A nanobody against a fungal kinase-domain protein, followed swap by swap

The target is a serine-threonine/tyrosine-protein kinase catalytic domain-containing protein from the fungus Aureobasidium, and the chain used here may be only one domain of it. Protein kinases transfer phosphate from ATP to other proteins. The binder is a nanobody, a single antibody domain that usually grips its target through three loops, CDR1, CDR2 and CDR3. Every structure and every binding outcome described here was computed, and nothing was measured in a laboratory. Residues are numbered sequentially along each chain as shown.

Target sequence: MEVPILTTQPLFANGEPTGRGLIAFGMDGYIIPMGPASVMKIPKLDATILPDGSLEPDKDNAWKVDGLEIEKEVYRRLHGVIGLASCLNISTNGLELEYYRNGDLEDFVKNNPAPAWTQRLDWIMQVVDFVAACHDRKVLWFDIALRNILLADDWTIRAIDFANSTAAPLDADLDVTDWDGYTSKVELLHVANVIYSISRWEKFQTDCVYEEEWPSADTFPDIRDLVLGQIISQAWQRQYSNILELRHTLRSSQDEEGEP

Starting nanobody: QVQLQESGGGLVQAGGSLRLSCATSTHILDLRSVAWFRQAPGKEREFVAVLMMASGSTDYANSVKNRFTISRDNAKNTVYLQMNSLKPEDTAVYYCAARQRIRYGYSPESFSNWGQGTQVTVSS

Predicted starting complex, target first:
């Protein structure tokens, strides 16, 4: 008999089985189409279907519920920040977000030739500006990666996926505070990885969460031929204290190149 | 950096109740989750219960489900474990643990801040 065996069942937050039409998006959410231009993000809650047909909820479901609550708080705190994905509504049901038909930058890099340097530089500047705005409002994004950078219809970037983020106290000094070993400096590593990936037109990322596990120098790819290679190298070598220093260096390098 | 202090342990007859407290040195809402673990002699530290601070969601080990309740008092920066219908098998040192960001799983290694523990002994 070749009947497929269903092993998991998506659940609503109240524990009831969902119907149909859910689309998994990322590791922490299900997407429900709400119309031609919007989606509802809900927590990705699942159950194992046991041999007797009963449902055993996944142990990680509570994490998904908690992660969506953090994500709601981040969207509230970042309201109005340029480069934030458009959040249309926040409710007990979930997050209603604008639908971005151009998808994410990871898939775009994989499936398309590199655009002109001017476009790639514009995206790099937008990512750096967005992370600077996050840190200004005491948010650590955590999931700084190409897959979480969507492309709007006007080809500007839109950041998503804040379920793992930290909304630190507004009086926190991100330069000297850690969150279970995670710091704003580790965010600079991940920003540098994104800058590299866009520059090279090739995905590069690291799994680093702790400063003590910072990748060794031989882990990093060659950057000698990249326009922004010095900035990427400085970030990988931990030479920036915060995102504002990185942004300042990046902007200064572009002003010099623009001189007649 | 976060300091945790357990209290409320002791000796209790089977079928009895105890309430453990875990006082935190930081505002409790600055934490992502607070959990209770326990360790019986000769055994590994095992998960008992967790409270997730943003959602208020809780989860429990199967062995304590419906007998133990984790709760909090935000004004006192304290997390509680109410233990009812205690059994001799619940005898252990109970530890409070906390983390400040999301990490998957309930293993002891996913928690960065620990109390020193409080002894619970359940006599038959």
């Amino acid at each position: 008999m070749e009947v497929p065996i269903l092993t998991t069942q998506p659940l609503f937050a109240n524990g009831e089985p969902t119907g149909r039409g859910l689309i998994a998006f990322g590791m922490d959410g299900y997407i429900i189409p709400m119309g031609p231009a919007s989606v509802m993000k809900i927590p990705k809650l699942d159950a194992t279907i046991l041999p007797d047909g009963s449902l055993e909820p996944d142990k990680d479901n509570a994490w998904k519920v908690d992660g969506l609550e953090i994500e709601k708080e981040v969207y509230r705190r970042l309201h109005g920040v340029i480069g934030l994905a458009s959040c249309l509504n926040i409710s007990t049901n979930g997050l209603e977000l604008e639908y971005y038909r151009n998808g994410d930058l990871e898939d775009f890099v994989k499936n398309n030739p590199a655009p002109a340097w001017t476009q790639r530089l514009d995206w790099i500047m937008q990512v750096v500006d967005f992370v600077a705005a996050c840190h200004d409002r005491k948010v650590l994004w955590f999931d700084i990666a190409l897959r979480n950078i969507l492309l709007a219809d006007d080809w500007t970037i839109r950041a998503i996926d804040f379920a793992n983020s930290t909304a630190a106290p507004l009086d926190a000094d991100l330069d000297v505070t850690d969150w279970d070993g995670y710091t704003s400096k580790v965010e600079l590593l991940h920003v540098a990885n994104v800058i590299y990936s866009i520059s090279r037109w090739e995905k590069f990322q690291t799994d680093c969460v702790y400063e003590e596990e910072w990748p060794s120098a031989d882990t990093f790819p060659d950057i000698r031929d990249l326009v922004l290679g010095q900035i990427i190298s400085q970030a990988w070598q931990r030479q920036y204290s915060n995102i504002l220093e990185l942004r300042h260096t990046l902007r200064s390098s572009q002003d010099e190149e623009g001189e007649p | 950096q976060v300091q945790l202090q357990e209290s409320g342990g002791g000796l209790v007859q089977a079928g009895g109740s105890l309430r453990l407290s875990c006082a935190t040195s930081t505002h409790i809402l600055d934490l992502r989750s607070v959990a209770w673990f326990r360790q019986a002699p000769g055994k590994e530290r095992e998960f008992v219960a967790v409270l997730m601070m943003a959602s208020g969601s809780t989860d429990y080990a199967n062995s304590v489900k419906n007998r133990f309740t984790i709760s909090r008092d935000n004004a006192k920066n304290t997390v509680y474990l109410q233990m009812n219908s205690l059994k001799p098998e619940d005898t252990a040192v109970y530890y409070c643990a906390a983390r400040q960001r999301i990490r998957y799983g309930y293993s002891p290694e996913s928690f960065s801040n620990w109390g020193q523990g409080t002894q619970v002994t359940v006599s038959s």

The site on the target combines helical residues from Lys59 to Ile70 with several loops. Trp63, Trp179, Tyr182 and Tyr210 offer aromatic surface, Ala62, Val65 and Ile70 offer smaller greasy patches, and Asp60, Asp66, Glu69, Asp178 and Asp180 make much of the site acidic. In the starting model, CDR1 and CDR2 lay along the helical part, around Asp66, while CDR3 reached Trp63 and the loop around Trp179 and Asp180. Each round below was compared with the running best, the best design found up to that point.

With D59T, predicted binding held steady, and the running best kept Asp59. This CDR2 residue had made no lasting contact with the target. Thr59 only brushed the target's Lys59 and Ala62, while the binder's Ser57 settled against Ala62. Asp59 had little contact to lose, which may be why removing its charge cost so little.

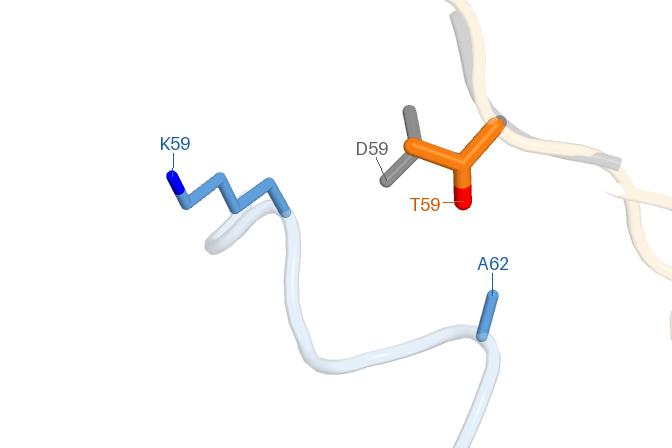
The D59T swap, with the old side chain in gray, the new one in orange, and the target's Lys59 and Ala62 in blue. These views use one predicted model apiece and draw its polar contacts as dashes; the text counts only contacts that most of the models share.

Predicted binding to the target was examined next for the R32M variant, and the result was a large loss relative to the running best, so Arg32 stayed. In CDR1, Arg32 had formed a salt bridge with the target's Asp66 and lain against Ile70. The model could not place Met32 reliably. Methionine is greasy but uncharged, so it could not replace the salt bridge, a likely reason for the drop.

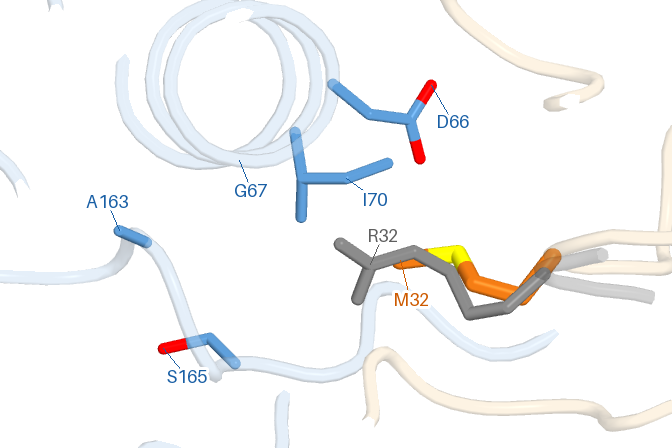
The R32M swap near the target's Asp66, Gly67, Ile70, Ala163 and Ser165.

On this prediction, R99E would make binding much weaker, and it was not kept. Arg99, in CDR3, had rested against the target's Trp63. With Glu99 the model offered no arrangement it could support. The swap put a negative charge where a positive one had been, and that probably suits an acidic site poorly.

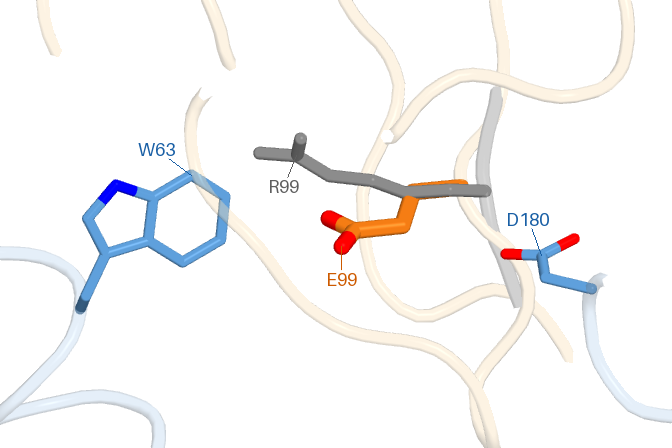
The R99E swap, with the variant laid onto the earlier design's pose, near the target's Trp63 and Asp180.

Per the model, S57R probably lowered affinity for the target, by a plain margin, so Ser57 remained. This small CDR2 residue had sat at the edge of the contact, just touching the target's Ala62 and Val65. No dependable position emerged for Arg57. A long, charged side chain is a doubtful match for those small, greasy neighbors, which may account for the loss.

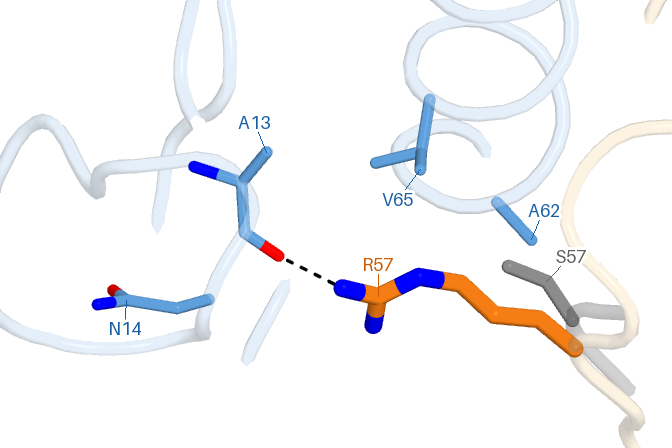
The S57R swap near the target's Ala13, Asn14, Ala62 and Val65.

After A54V, the binder was predicted to show a large loss in affinity relative to the running best, and Ala54 was retained. In CDR2, the backbone of Ala54 had hydrogen-bonded to the target's Asp66, and its side chain had touched Glu69 and Ile70. Val54 came without a trustworthy pose. Valine is just as greasy but bulkier, so lack of room is a reasonable inference.

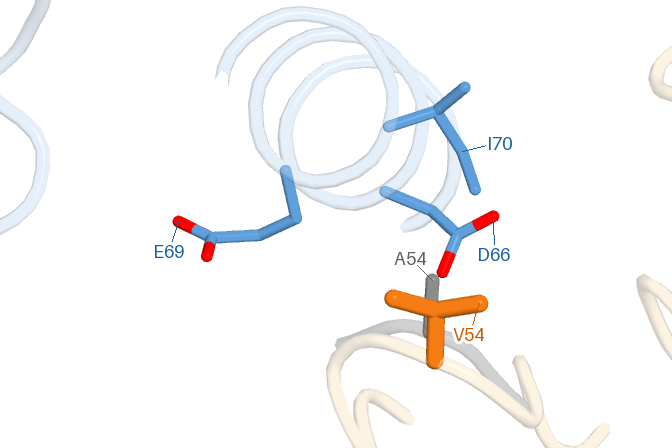
The A54V swap near the target's Asp66, Glu69 and Ile70.

With S55N + Q100M, predicted binding weakened greatly, and neither swap was carried forward. Ser55, in CDR2, had hydrogen-bonded to the target's Asp66 through both backbone and side chain, and had also touched Val65. Gln100, in CDR3, had lain on Trp179 while its backbone hydrogen-bonded to Asp180. Neither new residue could be placed with confidence. Because the two changed together, this round cannot say which did the harm.

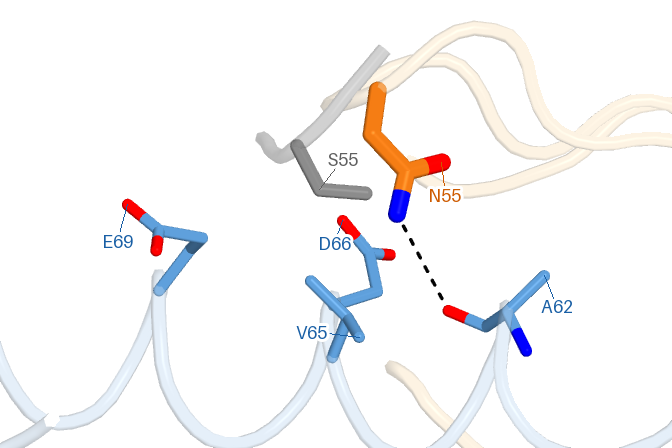
The S55N swap near the target's Ala62, Val65, Asp66 and Glu69.

Predicted binding to the target was then examined for the D30E variant, and the result was parity with the running best, which kept Asp30. This CDR1 residue had rested against the target's Pro169, and Glu30 did the same. The two side chains share a negative charge and differ by one carbon in length, so the unchanged result fits the unchanged contact.

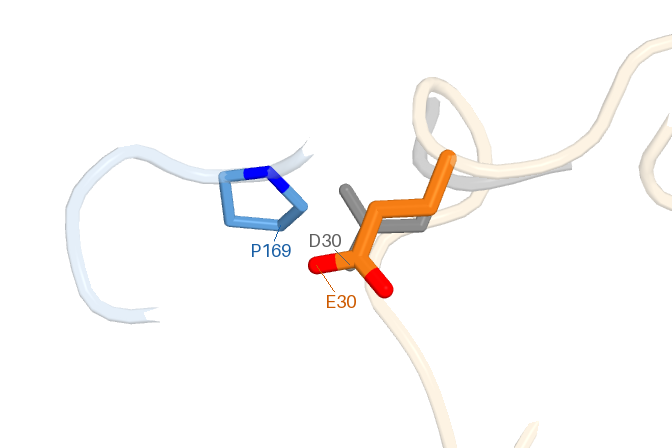
The D30E swap beside the target's Pro169.

On this prediction, I102F would make binding stronger, and Phe102 entered the running best. In CDR3, Ile102 had packed against the target's Trp63 and Asn164. Phe102 kept Trp63 but not Asn164, the binder's Arg99 let go of Trp63, and Ser57 gained contact with Ala62. The count of neighbors did not obviously favor the swap, but an aromatic ring against the tryptophan is a plausible source of the gain.

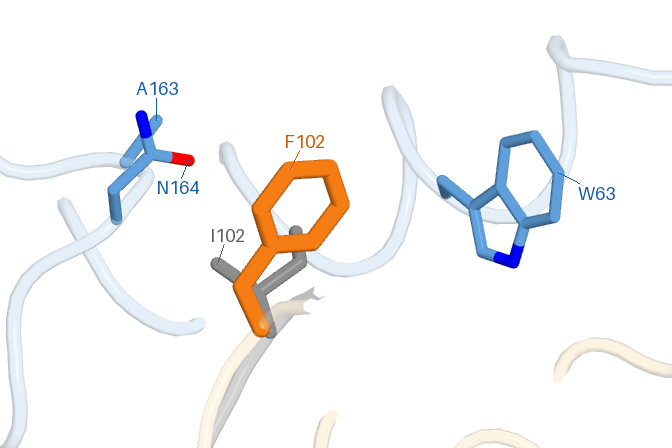
The I102F swap near the target's Trp63, Ala163 and Asn164.

Per the model, S107T + S112V probably boosted affinity for the target, and both swaps were carried forward. Both positions are in CDR3. Residue 107 had no steady contact with the target before or after. Ser112 had hydrogen-bonded to the target's Asp180, whereas Val112 only packed against it, and the backbone hydrogen bond from the binder's Arg101 to Asp180 also disappeared. These contacts do not explain a gain, and the two swaps were never separated, so the credit stays with the pair.

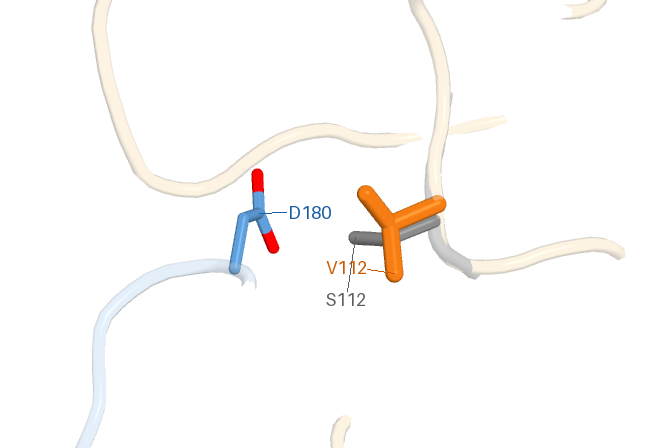
The S112V swap beside the target's Asp180.

After M52F, the binder was predicted to show a gain in affinity over the running best, and Phe52 was kept. In CDR2, Met52 had been packing on the target's Trp63 and Asp66. Phe52 held both and added Ala62. A broad aromatic side chain suits a surface built around a tryptophan, which probably helped.

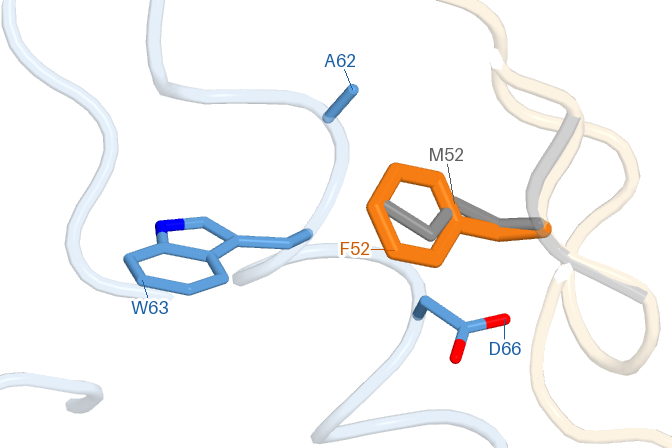
The M52F swap near the target's Ala62, Trp63 and Asp66.

With S55K, predicted binding weakened greatly, so Ser55 stayed. By this stage Ser55 was touching the target's Val65, Asp66 and Glu69, and still made its backbone and side-chain hydrogen bonds to Asp66. The model found no convincing place for Lys55. Its positive charge might have been expected to suit two acidic neighbors, so the likelier problem is the size of the side chain at a closely packed position.

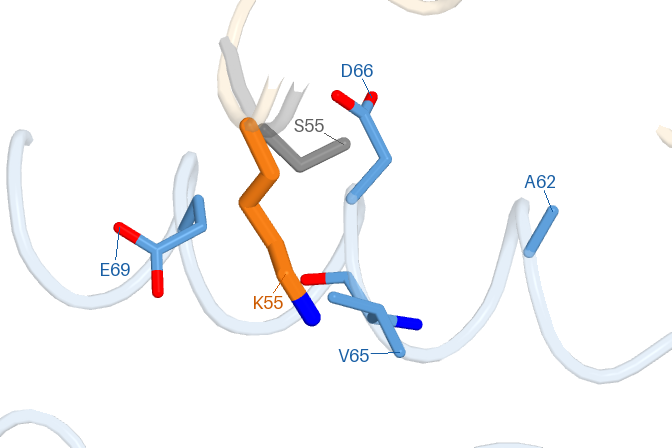
The S55K swap, with the variant laid onto the earlier design's pose, near the target's Ala62, Val65, Asp66 and Glu69.

Predicted binding to the target was examined for the R101K variant too, and the result was a plain loss relative to the running best, which kept Arg101. In CDR3, the Arg101 side chain had hydrogen-bonded to the backbone of the target's Trp179 and Asp180 and packed on both, as well as on Tyr182. Lys101 lost those side-chain bonds and the contact with Trp179. It gained a backbone hydrogen bond to Asp180 and contact with Tyr210, while the binder's Tyr104 picked up Asp60. Lysine keeps the charge but can form fewer hydrogen bonds, a likely reason for the loss.

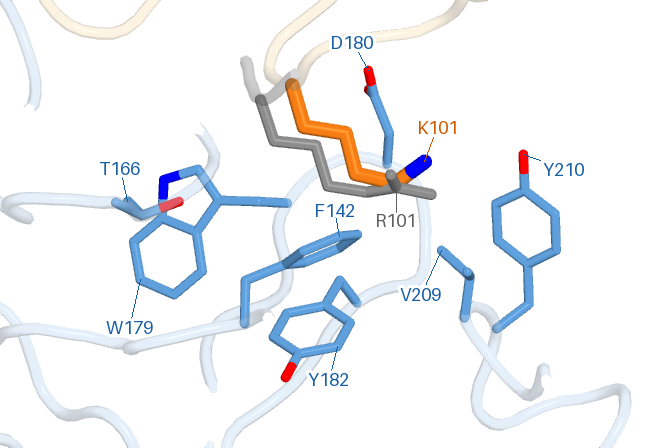
The R101K swap near the target's Phe142, Thr166, Trp179, Asp180, Tyr182, Val209 and Tyr210.

On this prediction, R99W would make binding much weaker, and Arg99 remained. In the running best, Arg99 made only slight contact with the target's Asp180. Trp99 gained a hydrogen bond to Asp180 and packed on it, but the neighboring Gln100 left Trp179 and Asp180 for Trp63. The new contact may have come at the expense of Gln100's, though the contacts alone do not account for so large a drop.

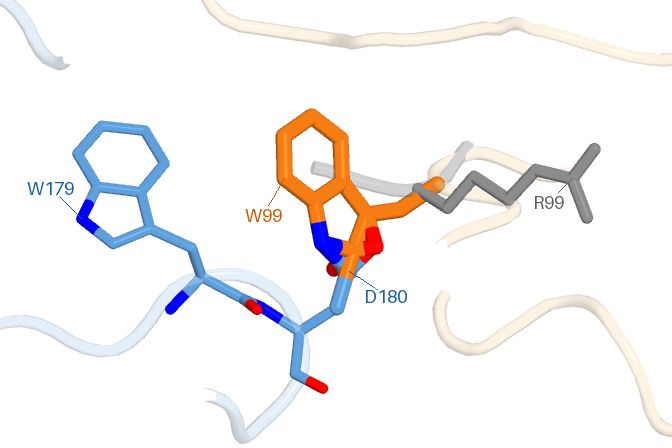
The R99W swap near the target's Trp179 and Asp180.

Per the model, F102H probably did not alter affinity for the target, and Phe102 stayed in the running best. Phe102 was now packing on both Trp63 and Asn164. His102 hydrogen-bonded to those two residues and to the backbone of Trp63, Gly67 and Ala163, but the binder's Arg32 lost its side-chain hydrogen bond to the backbone of Ala163. The new polar contacts brought no predicted net benefit. Histidine is also aromatic, which may be why it was tolerated.

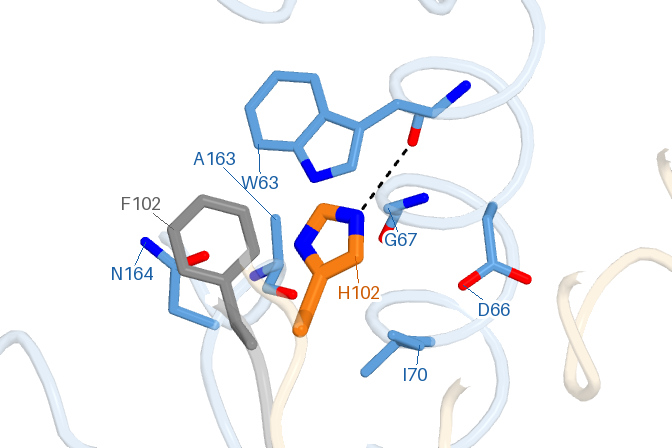
The F102H swap near the target's Trp63, Asp66, Gly67, Ile70, Ala163 and Asn164.

After F102L, the binder was predicted to show a plain loss in affinity relative to the running best, so Phe102 was retained again. Leu102 still packed on the target's Trp63 but gave up Asn164, even as the binder's Tyr106 moved onto Trp63. Leucine is greasy but has no ring, so the loss fits the idea that an aromatic side chain is preferred here.

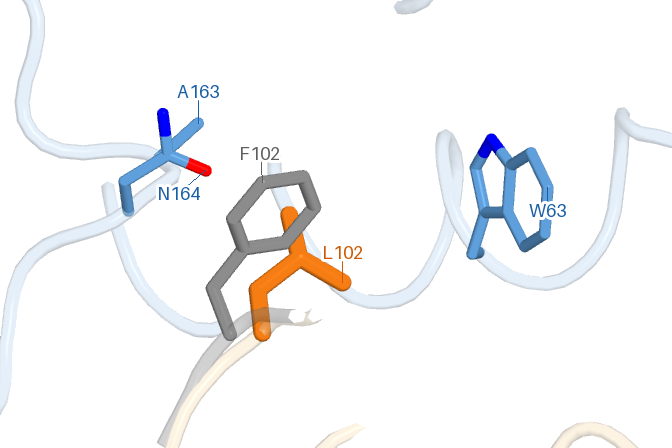
The F102L swap near the target's Trp63, Ala163 and Asn164.

With D59E, predicted binding improved, and Glu59 joined the running best. Asp59, in CDR2, had only grazed the target's Lys59 and Ala62. Glu59 packed on Lys59 and formed a salt bridge with it, and the binder's Tyr106 also came to rest there. The binder's own Lys65 now lay near Lys59, an unhelpful pairing of like charges. The longer acidic side chain probably made the salt bridge possible.

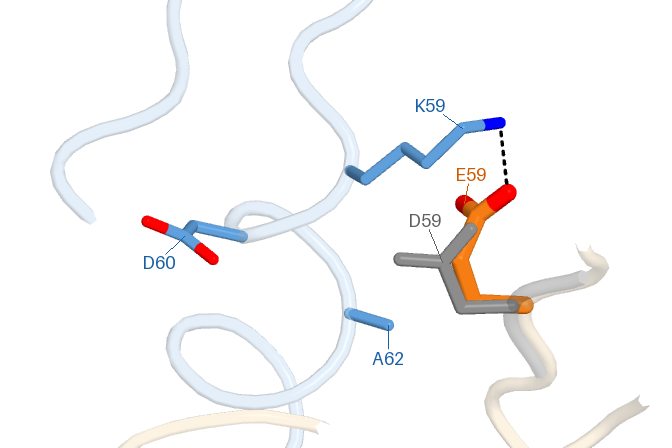
The D59E swap near the target's Lys59, Asp60 and Ala62.

Predicted binding to the target was examined for the Y104H variant, and the result was parity with the running best, which kept Tyr104. In CDR3, Tyr104 had packed on the target's Met27 and Trp63. His104 held on to Trp63 and lost Met27. Both side chains are aromatic, so the contact with Trp63 may be what mattered more.

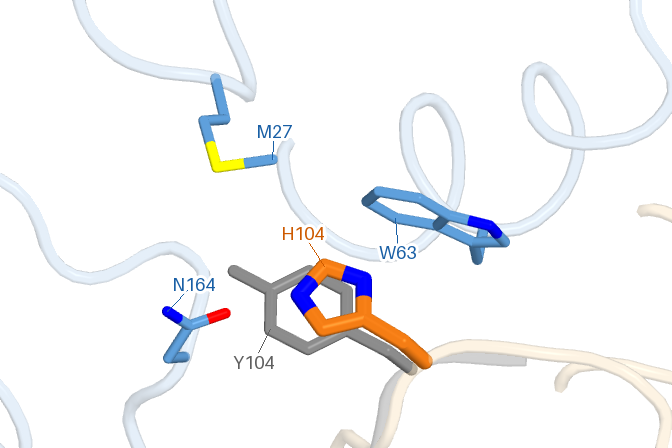
The Y104H swap near the target's Met27, Trp63 and Asn164.

The overall best was therefore the design carrying M52F, D59E, I102F, S107T and S112V, and it was predicted to bind far better than the starting nanobody.

Final nanobody: QVQLQESGGGLVQAGGSLRLSCATSTHILDLRSVAWFRQAPGKEREFVAVLFMASGSTEYANSVKNRFTISRDNAKNTVYLQMNSLKPEDTAVYYCAARQRFRYGYTPESFVNWGQGTQVTVSS

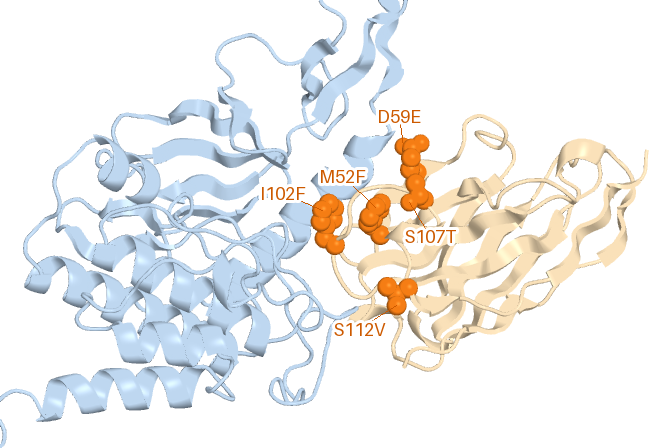
The whole final complex, with the target in pale blue, the binder in pale orange, and the side chains that differ from the start as orange spheres.

What this target wants from a binder, as far as the predictions go, begins at its Asp66. They favor Arg32 for the salt bridge, with small residues at 54 and 55 beside it: valine at 54 and lysine at 55 were each predicted to be very costly, and asparagine at 55 fared no better, though only alongside Q100M. At 57, serine was favored over a bulky arginine.

Around the target's Trp63, the predictions favor aromatic side chains. Phenylalanine beat methionine at 52 and both isoleucine and leucine at 102, while histidine matched the aromatic residue already present at 102 and 104. At 59, a glutamate long enough to pair with the target's Lys59 was favored, whereas a threonine in place of the original aspartate changed little.

Near Trp179 and Asp180, arginine at 101 was preferred to lysine, so charge alone did not suffice. Arginine at 99 was preferred to both glutamate and tryptophan, though its modest contacts do not show why. Valine at 112 came with a predicted gain, but only together with S107T, so its own share is unknown. The things to avoid are bulk at 54, 55 and 57, loss of the positive charge at 32, and the assumption that added contacts must mean tighter binding: R99W and F102H both gained some, and neither was predicted to improve on the running best.